Interviewer: The target is an AsnC/Lrp transcription regulator ligand binding domain-containing protein from Chloroflexota, possibly just one domain of it: MTKKAFVLINTAEGKAREVSDSIKQRNGVVSAHTVTGPYDVIAVVEAEDFTEMGNIVTAKIAHISGVDRWTVCAEHH

The starting design is a nanobody: EVQLVESGGGLVQTGDSLRLSCAASGSTISNYISAWFRQAPGKQRELVARVFIDGSINYADFAKVRFTISRDTAKQTVYLQMSSLRPEDTAVYYCAVSGIFDEYWGQGTQVTVSS

A model of the two together, with the target as the first chain:
């Protein structure tokens, strides 16, 4: 059974659209959205387990230029 | 849990160099992404540089030429070498380590660059 998480992202100033577009291209990312409020981008991520989730977030998303911080909110059933 | 203590800040002049150190205690930092952030008065905290678990490095655009991040996991220390300092580099510099779900911050060290 797949795991779903919502990754709340702050970007460098002016980079939200670029970051959102880059995140959409990564394997495991279902969608990415530029948003208003305290975060700049919200990404929806699916993975088979939390090890894969961690790789998507810390090895893929976090490496994208312009990603400053992330907060991972795993879906609770 | 990781505790982080920054040091090496101070008052310097334009063109000077400074080396910031971040001493970690508790869990080993080799399992965390290590980073330096800064916050100038009235501005949002911004990433300066980041070292990933595999040793790869990202820099903010403003830092790419003048700053170097490094990490010594045996000493549990993260460094930021700053060169050619400018008044706009004046800020509190924060060390941080990040995992998937957890994040730890130091209290910050003030860097002030006068003309």
């Amino acid at each position: 059974m797949t795991k779903k998480a919502f990754v709340l992202i702050n970007t460098a100033e002016g980079k939200a659209r670029e970051v959102s577009d880059s995140i959409k291209q990564r394997n495991g990312v279902v969608s990415a959205h530029t948003v208003t409020g305290p975060y700049d981008v919200i990404a929806v991520v699916e993975a088979e387990d939390f090890t894969e989730m961690g790789n998507i977030v810390t090895a893929k998303i976090a490496h994208i230029s312009g990603v400053d911080r992330w907060t991972v909110c795993a879906e609770h059933h | 849990e990781v505790q982080l203590v920054e040091s090496g800040g101070g008052l310097v002049q334009t063109g000077d160099s400074l080396r910031l150190s971040c001493a970690a205690s508790g869990s080993t930092i080799s399992n965390y992404i290590s980073a330096w952030f800064r916050q100038a008065p009235g501005k949002q905290r911004e990433l300066v540089a980041r070292v990933f678990i595999d040793g790869s490095i990202n820099y903010a655009d403003f830092a790419k030429v003048r700053f170097t991040i490094s990490r010594d996991t045996a000493k549990q220390t993260v460094y930021l070498q700053m060169s050619s300092l400018r008044p706009e580099d004046t800020a509190v510099y924060y060390c941080a380590v990040s995992g998937i779900f957890d994040e730890y911050w130091g209290q910050g060290t003030q860097v002030t660059v006068s003309s």

How does it sit?

Designer: It lies across a helical stretch of the target and the strand carrying Asp68, Arg69 and Trp70. All three CDR loops take part, while the binder's framework residues Phe37, Leu47 and Trp105 rest against that strand. Numbering is sequential along each chain rather than by an antibody scheme. The structures are computed, not measured, so every effect on binding is a prediction.

Interviewer: What happens with glutamine in place of Phe52, in the binder's CDR2?

Designer: The modelled interface deteriorates sharply. Phe52 rests against the target's helical Ala62 and His63, and with glutamine the binder has no reliable placement. A flexible, polar side chain probably cannot replace the ring's broad, nonpolar face.

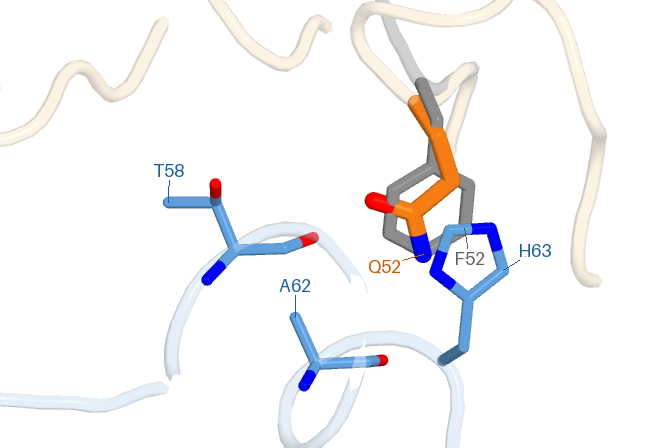
Glutamine in place of Phe52, overlaid on the earlier pose near Thr58, Ala62 and His63, with the old side chain gray, the new one orange and target residues blue. These views use one predicted model apiece and draw its polar contacts as dashes; the description keeps to bonds found in a majority of the models.

Interviewer: And aspartate in place of Phe101, in CDR3?

Designer: That is predicted to impair binding severely. Phe101 lies against the target's Phe50 and Val72, whereas the variant finds no convincing position. Burying a charge against such a greasy patch would mean shedding water with little in return.

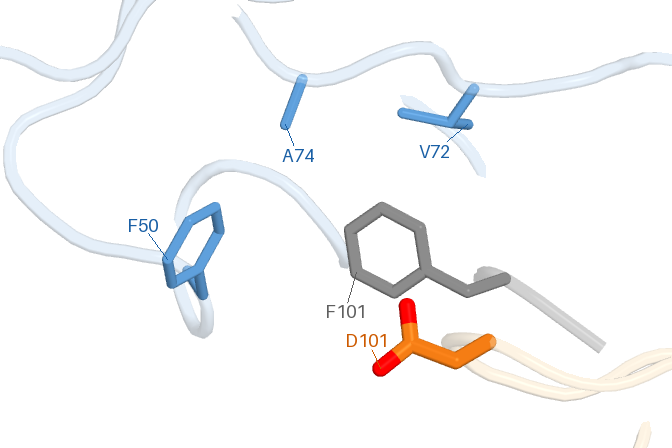
Aspartate in place of Phe101, overlaid on the earlier pose beside the target's Phe50, Val72 and Ala74.

Interviewer: What about glycine in place of Arg50, in CDR2?

Designer: The modelled interface deteriorates badly. Arg50 hydrogen-bonds to the backbone of the target's Val67 and Asp68 and leans on its Trp70. Glycine has no side chain for either job, which may explain why the binder's placement becomes uncertain.

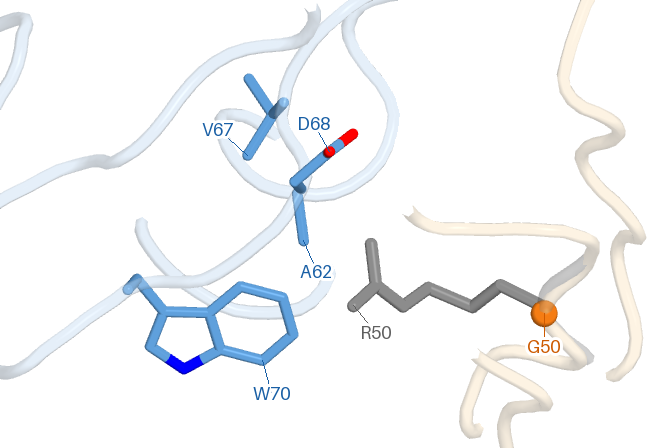
Glycine in place of Arg50, overlaid on the earlier pose near the target's Ala62, Val67, Asp68 and Trp70.

Interviewer: How does glutamine in place of Arg50 fare?

Designer: It too is predicted to impair binding greatly, and no dependable arrangement emerges. Glutamine can donate hydrogen bonds, but it is shorter and uncharged. Holding the target's backbone while lying against its Trp70 seems to take arginine's reach and flat, charged tip.

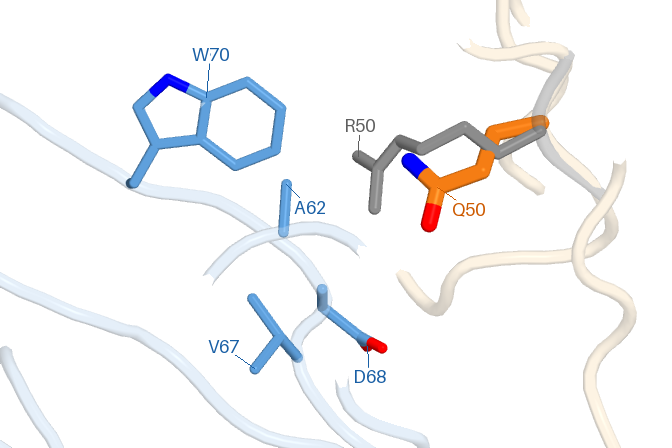
Glutamine in place of Arg50, overlaid on the earlier pose with the target's Ala62, Val67, Asp68 and Trp70.

Interviewer: Elsewhere in CDR2, what does proline in place of Ser56 do?

Designer: The modelled interface deteriorates markedly. Serine hydrogen-bonds to the target's His63, while proline merely presses against it. Farther off, the binder's Leu47 loses its backbone hydrogen bond to the target's Asp68, and the binder's Phe101 leaves the target's Phe50. Proline's rigid ring may reshape the loop and shift the whole binder.

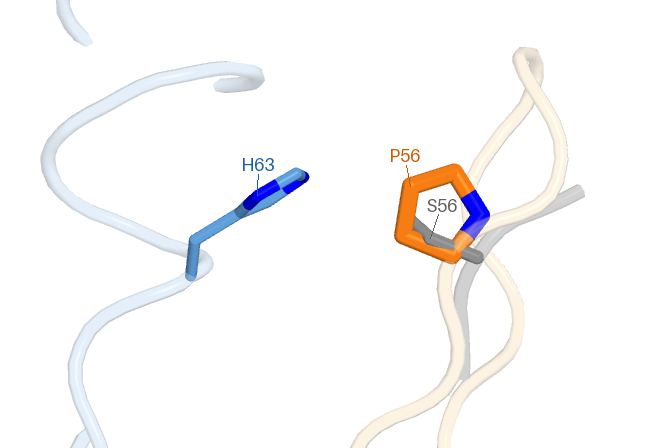
Proline in place of Ser56, beside the target's His63.

Interviewer: Take arginine in place of Glu103, in CDR3.

Designer: This mutation is predicted to impair binding heavily. Glu103 forms a salt bridge with the target's Arg69, and the variant has no trustworthy position. Reversing the charge presumably turns an attraction into a repulsion.

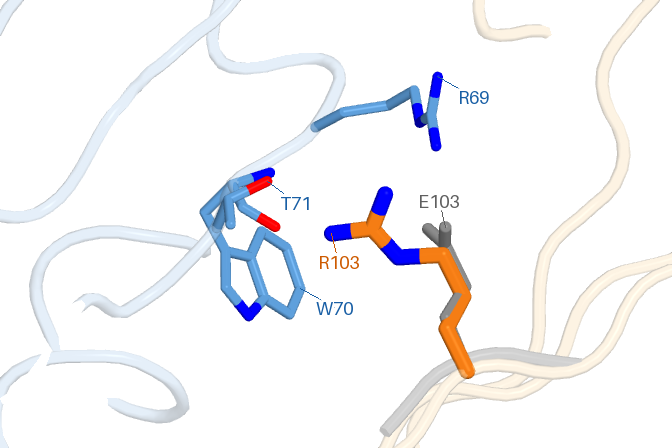
Arginine in place of Glu103, overlaid on the earlier pose near the target's Arg69, Trp70 and Thr71.

Interviewer: What comes of tyrosine in place of Phe52?

Designer: The modelled interface deteriorates steeply. The ring still meets the target's Ala62 and His63, and tyrosine adds a hydrogen bond to the Ala62 backbone. But the binder's Leu47 loses its bond to the target's Asp68, and the binder's Asn58 loses its bond to the His63 backbone. Accommodating the hydroxyl may displace the binder, so a bond gained locally can cost more elsewhere.

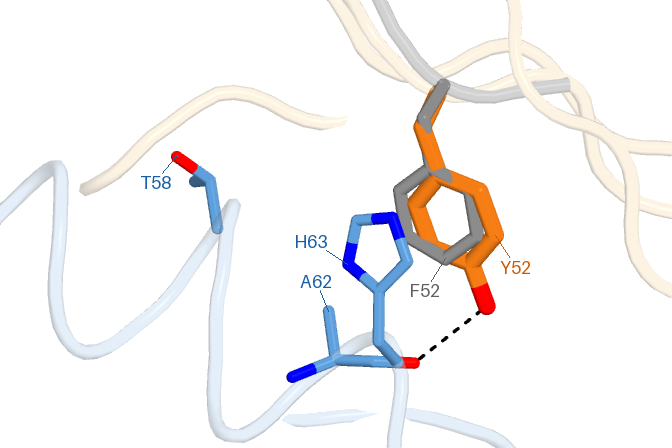
Tyrosine in place of Phe52, with the target's Thr58, Ala62 and His63.

Interviewer: And asparagine in place of Ile100, in CDR3?

Designer: A large deterioration of the modelled interface follows. Ile100 sits against the target's Gly54, where the lack of a side chain leaves room on the helix. The asparagine variant settles nowhere reliably, perhaps because a polar amide suits that largely nonpolar hollow poorly.

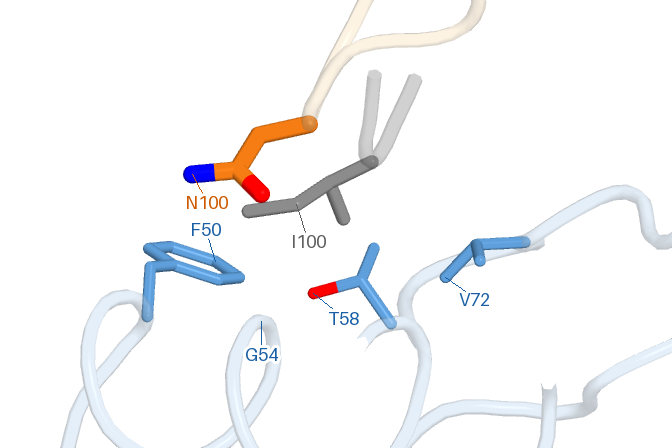
Asparagine in place of Ile100, overlaid on the earlier pose near the target's Phe50, Gly54, Thr58 and Val72.

Interviewer: In CDR1, how about phenylalanine in place of Ile33?

Designer: It is predicted to impair binding substantially. Ile33 nestles against the target's Thr58 and Trp70, but with phenylalanine the binder's position is in doubt. Both residues are hydrophobic, so the likely trouble is fitting a wide, rigid ring there.

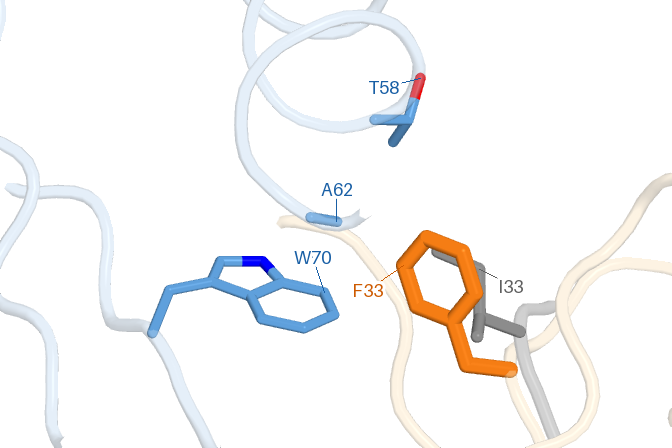
Phenylalanine in place of Ile33, near the target's Thr58, Ala62 and Trp70.

Interviewer: What about tyrosine in place of Ile33?

Designer: Again the modelled interface deteriorates severely, with no credible arrangement to replace isoleucine's contacts with the target's Thr58 and Trp70. The hydroxyl offers no rescue, and the two aromatic variants together suggest that space is limited.

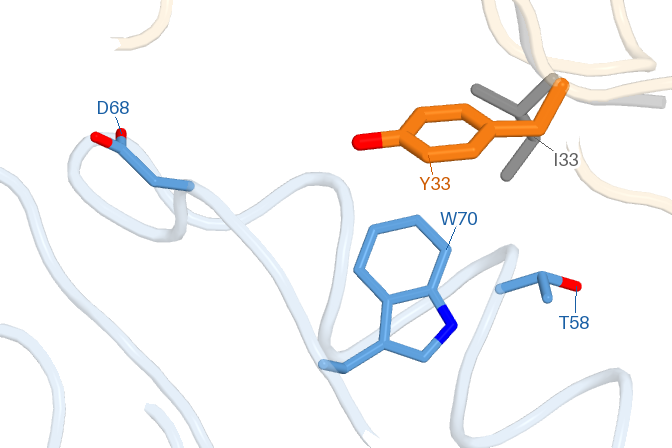
Tyrosine in place of Ile33, overlaid on the earlier pose near the target's Thr58, Asp68 and Trp70.

Interviewer: How does the trial with threonine in place of Ser56 go?

Designer: The modelled interface holds about level, and the starting design remains the running best. Serine's hydrogen bond to the target's His63 gives way to a glancing contact. That bond therefore looks dispensable, suggesting that proline's problem lies more in its ring and backbone constraint.

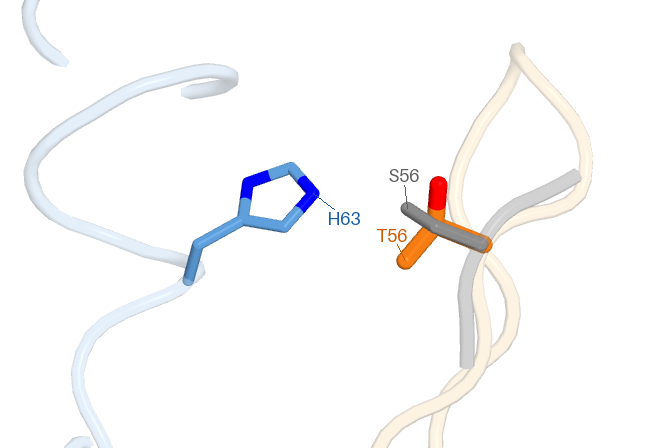
Threonine in place of Ser56, next to the target's His63.

Interviewer: What does leucine in place of Ile100 bring?

Designer: The modelled interface improves, and this becomes the running best. Where isoleucine meets only the target's Gly54, leucine also reaches Met53, Val57 and Thr58 along the helix. It has the same size but branches farther from the backbone, which probably lets it fill the hollow that asparagine suits so poorly.

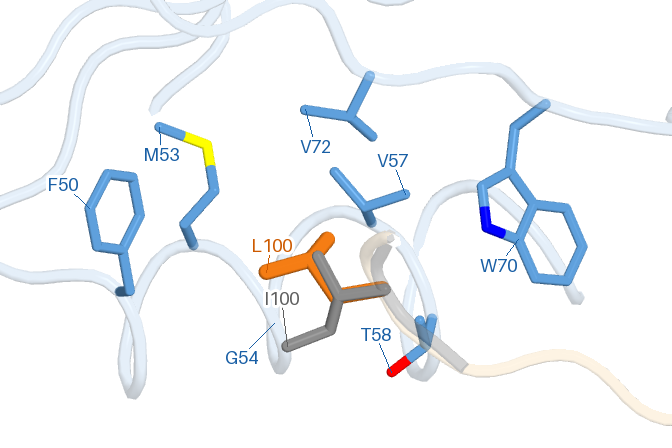
Leucine in place of Ile100, among the target's Phe50, Met53, Gly54, Val57, Thr58, Trp70 and Val72.

Interviewer: With Leu100 kept, what about aspartate in place of Gly99, next door in CDR3?

Designer: That is predicted to impair binding drastically. Gly99 makes a backbone hydrogen bond to the target's Trp70, and the variant cannot be placed with confidence. Aspartate has the same backbone groups, so the contacts alone don't explain this. The loop may need a bend that glycine makes easily.

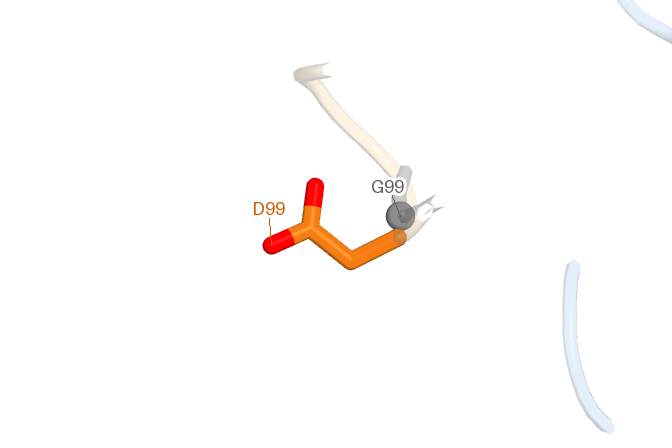
Aspartate in place of Gly99, overlaid on the earlier pose, with no target residue near enough to be drawn.

Interviewer: And leucine in place of Asn58, in CDR2?

Designer: This is predicted to improve binding, so it joins Leu100 in the running best. Asparagine hydrogen-bonds to the backbone of the target's His63, while leucine only brushes Ala62, His63 and Ile64. Such light contacts don't readily explain the gain, though leucine may be easier to shield from water than an amide.

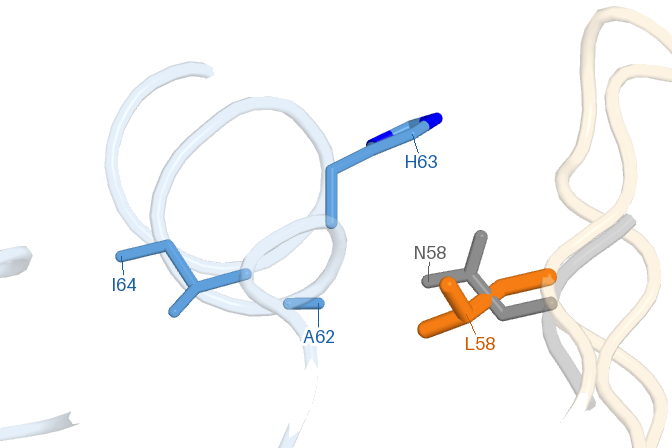
Leucine in place of Asn58, near the target's Ala62, His63 and Ile64.

Interviewer: On the design with both leucines, what happens with lysine in place of Glu103?

Designer: The modelled interface deteriorates greatly. Lysine finds a hydrogen bond to the backbone of the target's Trp70, but the salt bridge with its Arg69 is gone. As with the arginine variant, a positive charge seems unwelcome beside Arg69.

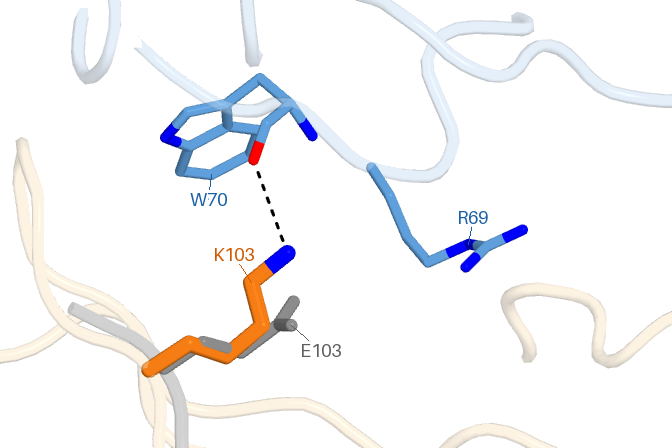
Lysine in place of Glu103, with the target's Arg69 and Trp70.

Interviewer: What about proline in place of Arg50?

Designer: It is predicted to impair binding profoundly, leaving the binder without a secure position. Proline cannot supply arginine's hydrogen bonds to the target's Val67 and Asp68, or its long face against Trp70. It may also strain the binder's backbone, but the glycine and glutamine results suggest that losing arginine is enough.

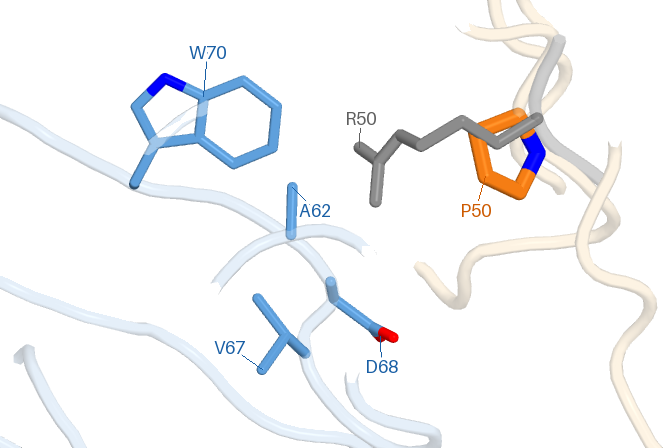
Proline in place of Arg50, overlaid on the earlier pose near the target's Ala62, Val67, Asp68 and Trp70.

Interviewer: Which design is best overall?

Designer: The one with leucine in place of both Ile100 and Asn58. Its modelled interface improves greatly on the start and is predicted with confidence. The binder's Leu100 now also meets the target's Val72, and its Phe101 reaches the target's Ala74.

Its sequence is: EVQLVESGGGLVQTGDSLRLSCAASGSTISNYISAWFRQAPGKQRELVARVFIDGSILYADFAKVRFTISRDTAKQTVYLQMSSLRPEDTAVYYCAVSGLFDEYWGQGTQVTVSS

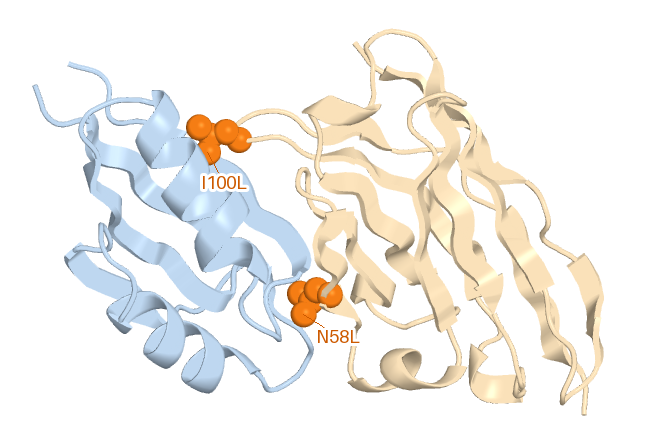
The whole final complex, with the target pale blue, the binder pale orange and the changed side chains, Leu58 and Leu100, as orange spheres.

Interviewer: So what does this target want from a binder?

Designer: The predictions favor nonpolar side chains of the right shape against its helical surface. On the binder, that means leucine at 100 over the target's Gly54, phenylalanine at 101 against its Phe50 and Val72, isoleucine at 33 by its Thr58 and Trp70, and phenylalanine at 52 on its Ala62 and His63.

Along the target's strand, they favor specific polar partners: the binder's Arg50 for the Val67 and Asp68 backbone, Gly99 for Trp70, and Glu103 for Arg69. The framework contacts there persist, though no trial mutates those residues. Hydrogen bonds to the target's His63 look optional, with leucine preferred at binder position 58 and serine or threonine acceptable at 56.

The predictions argue against polar replacements at 100 and 101, aromatic rings at 33, glutamine or tyrosine at 52, aspartate at 99, proline at 56, positive charge at 103, and giving up the arginine at 50.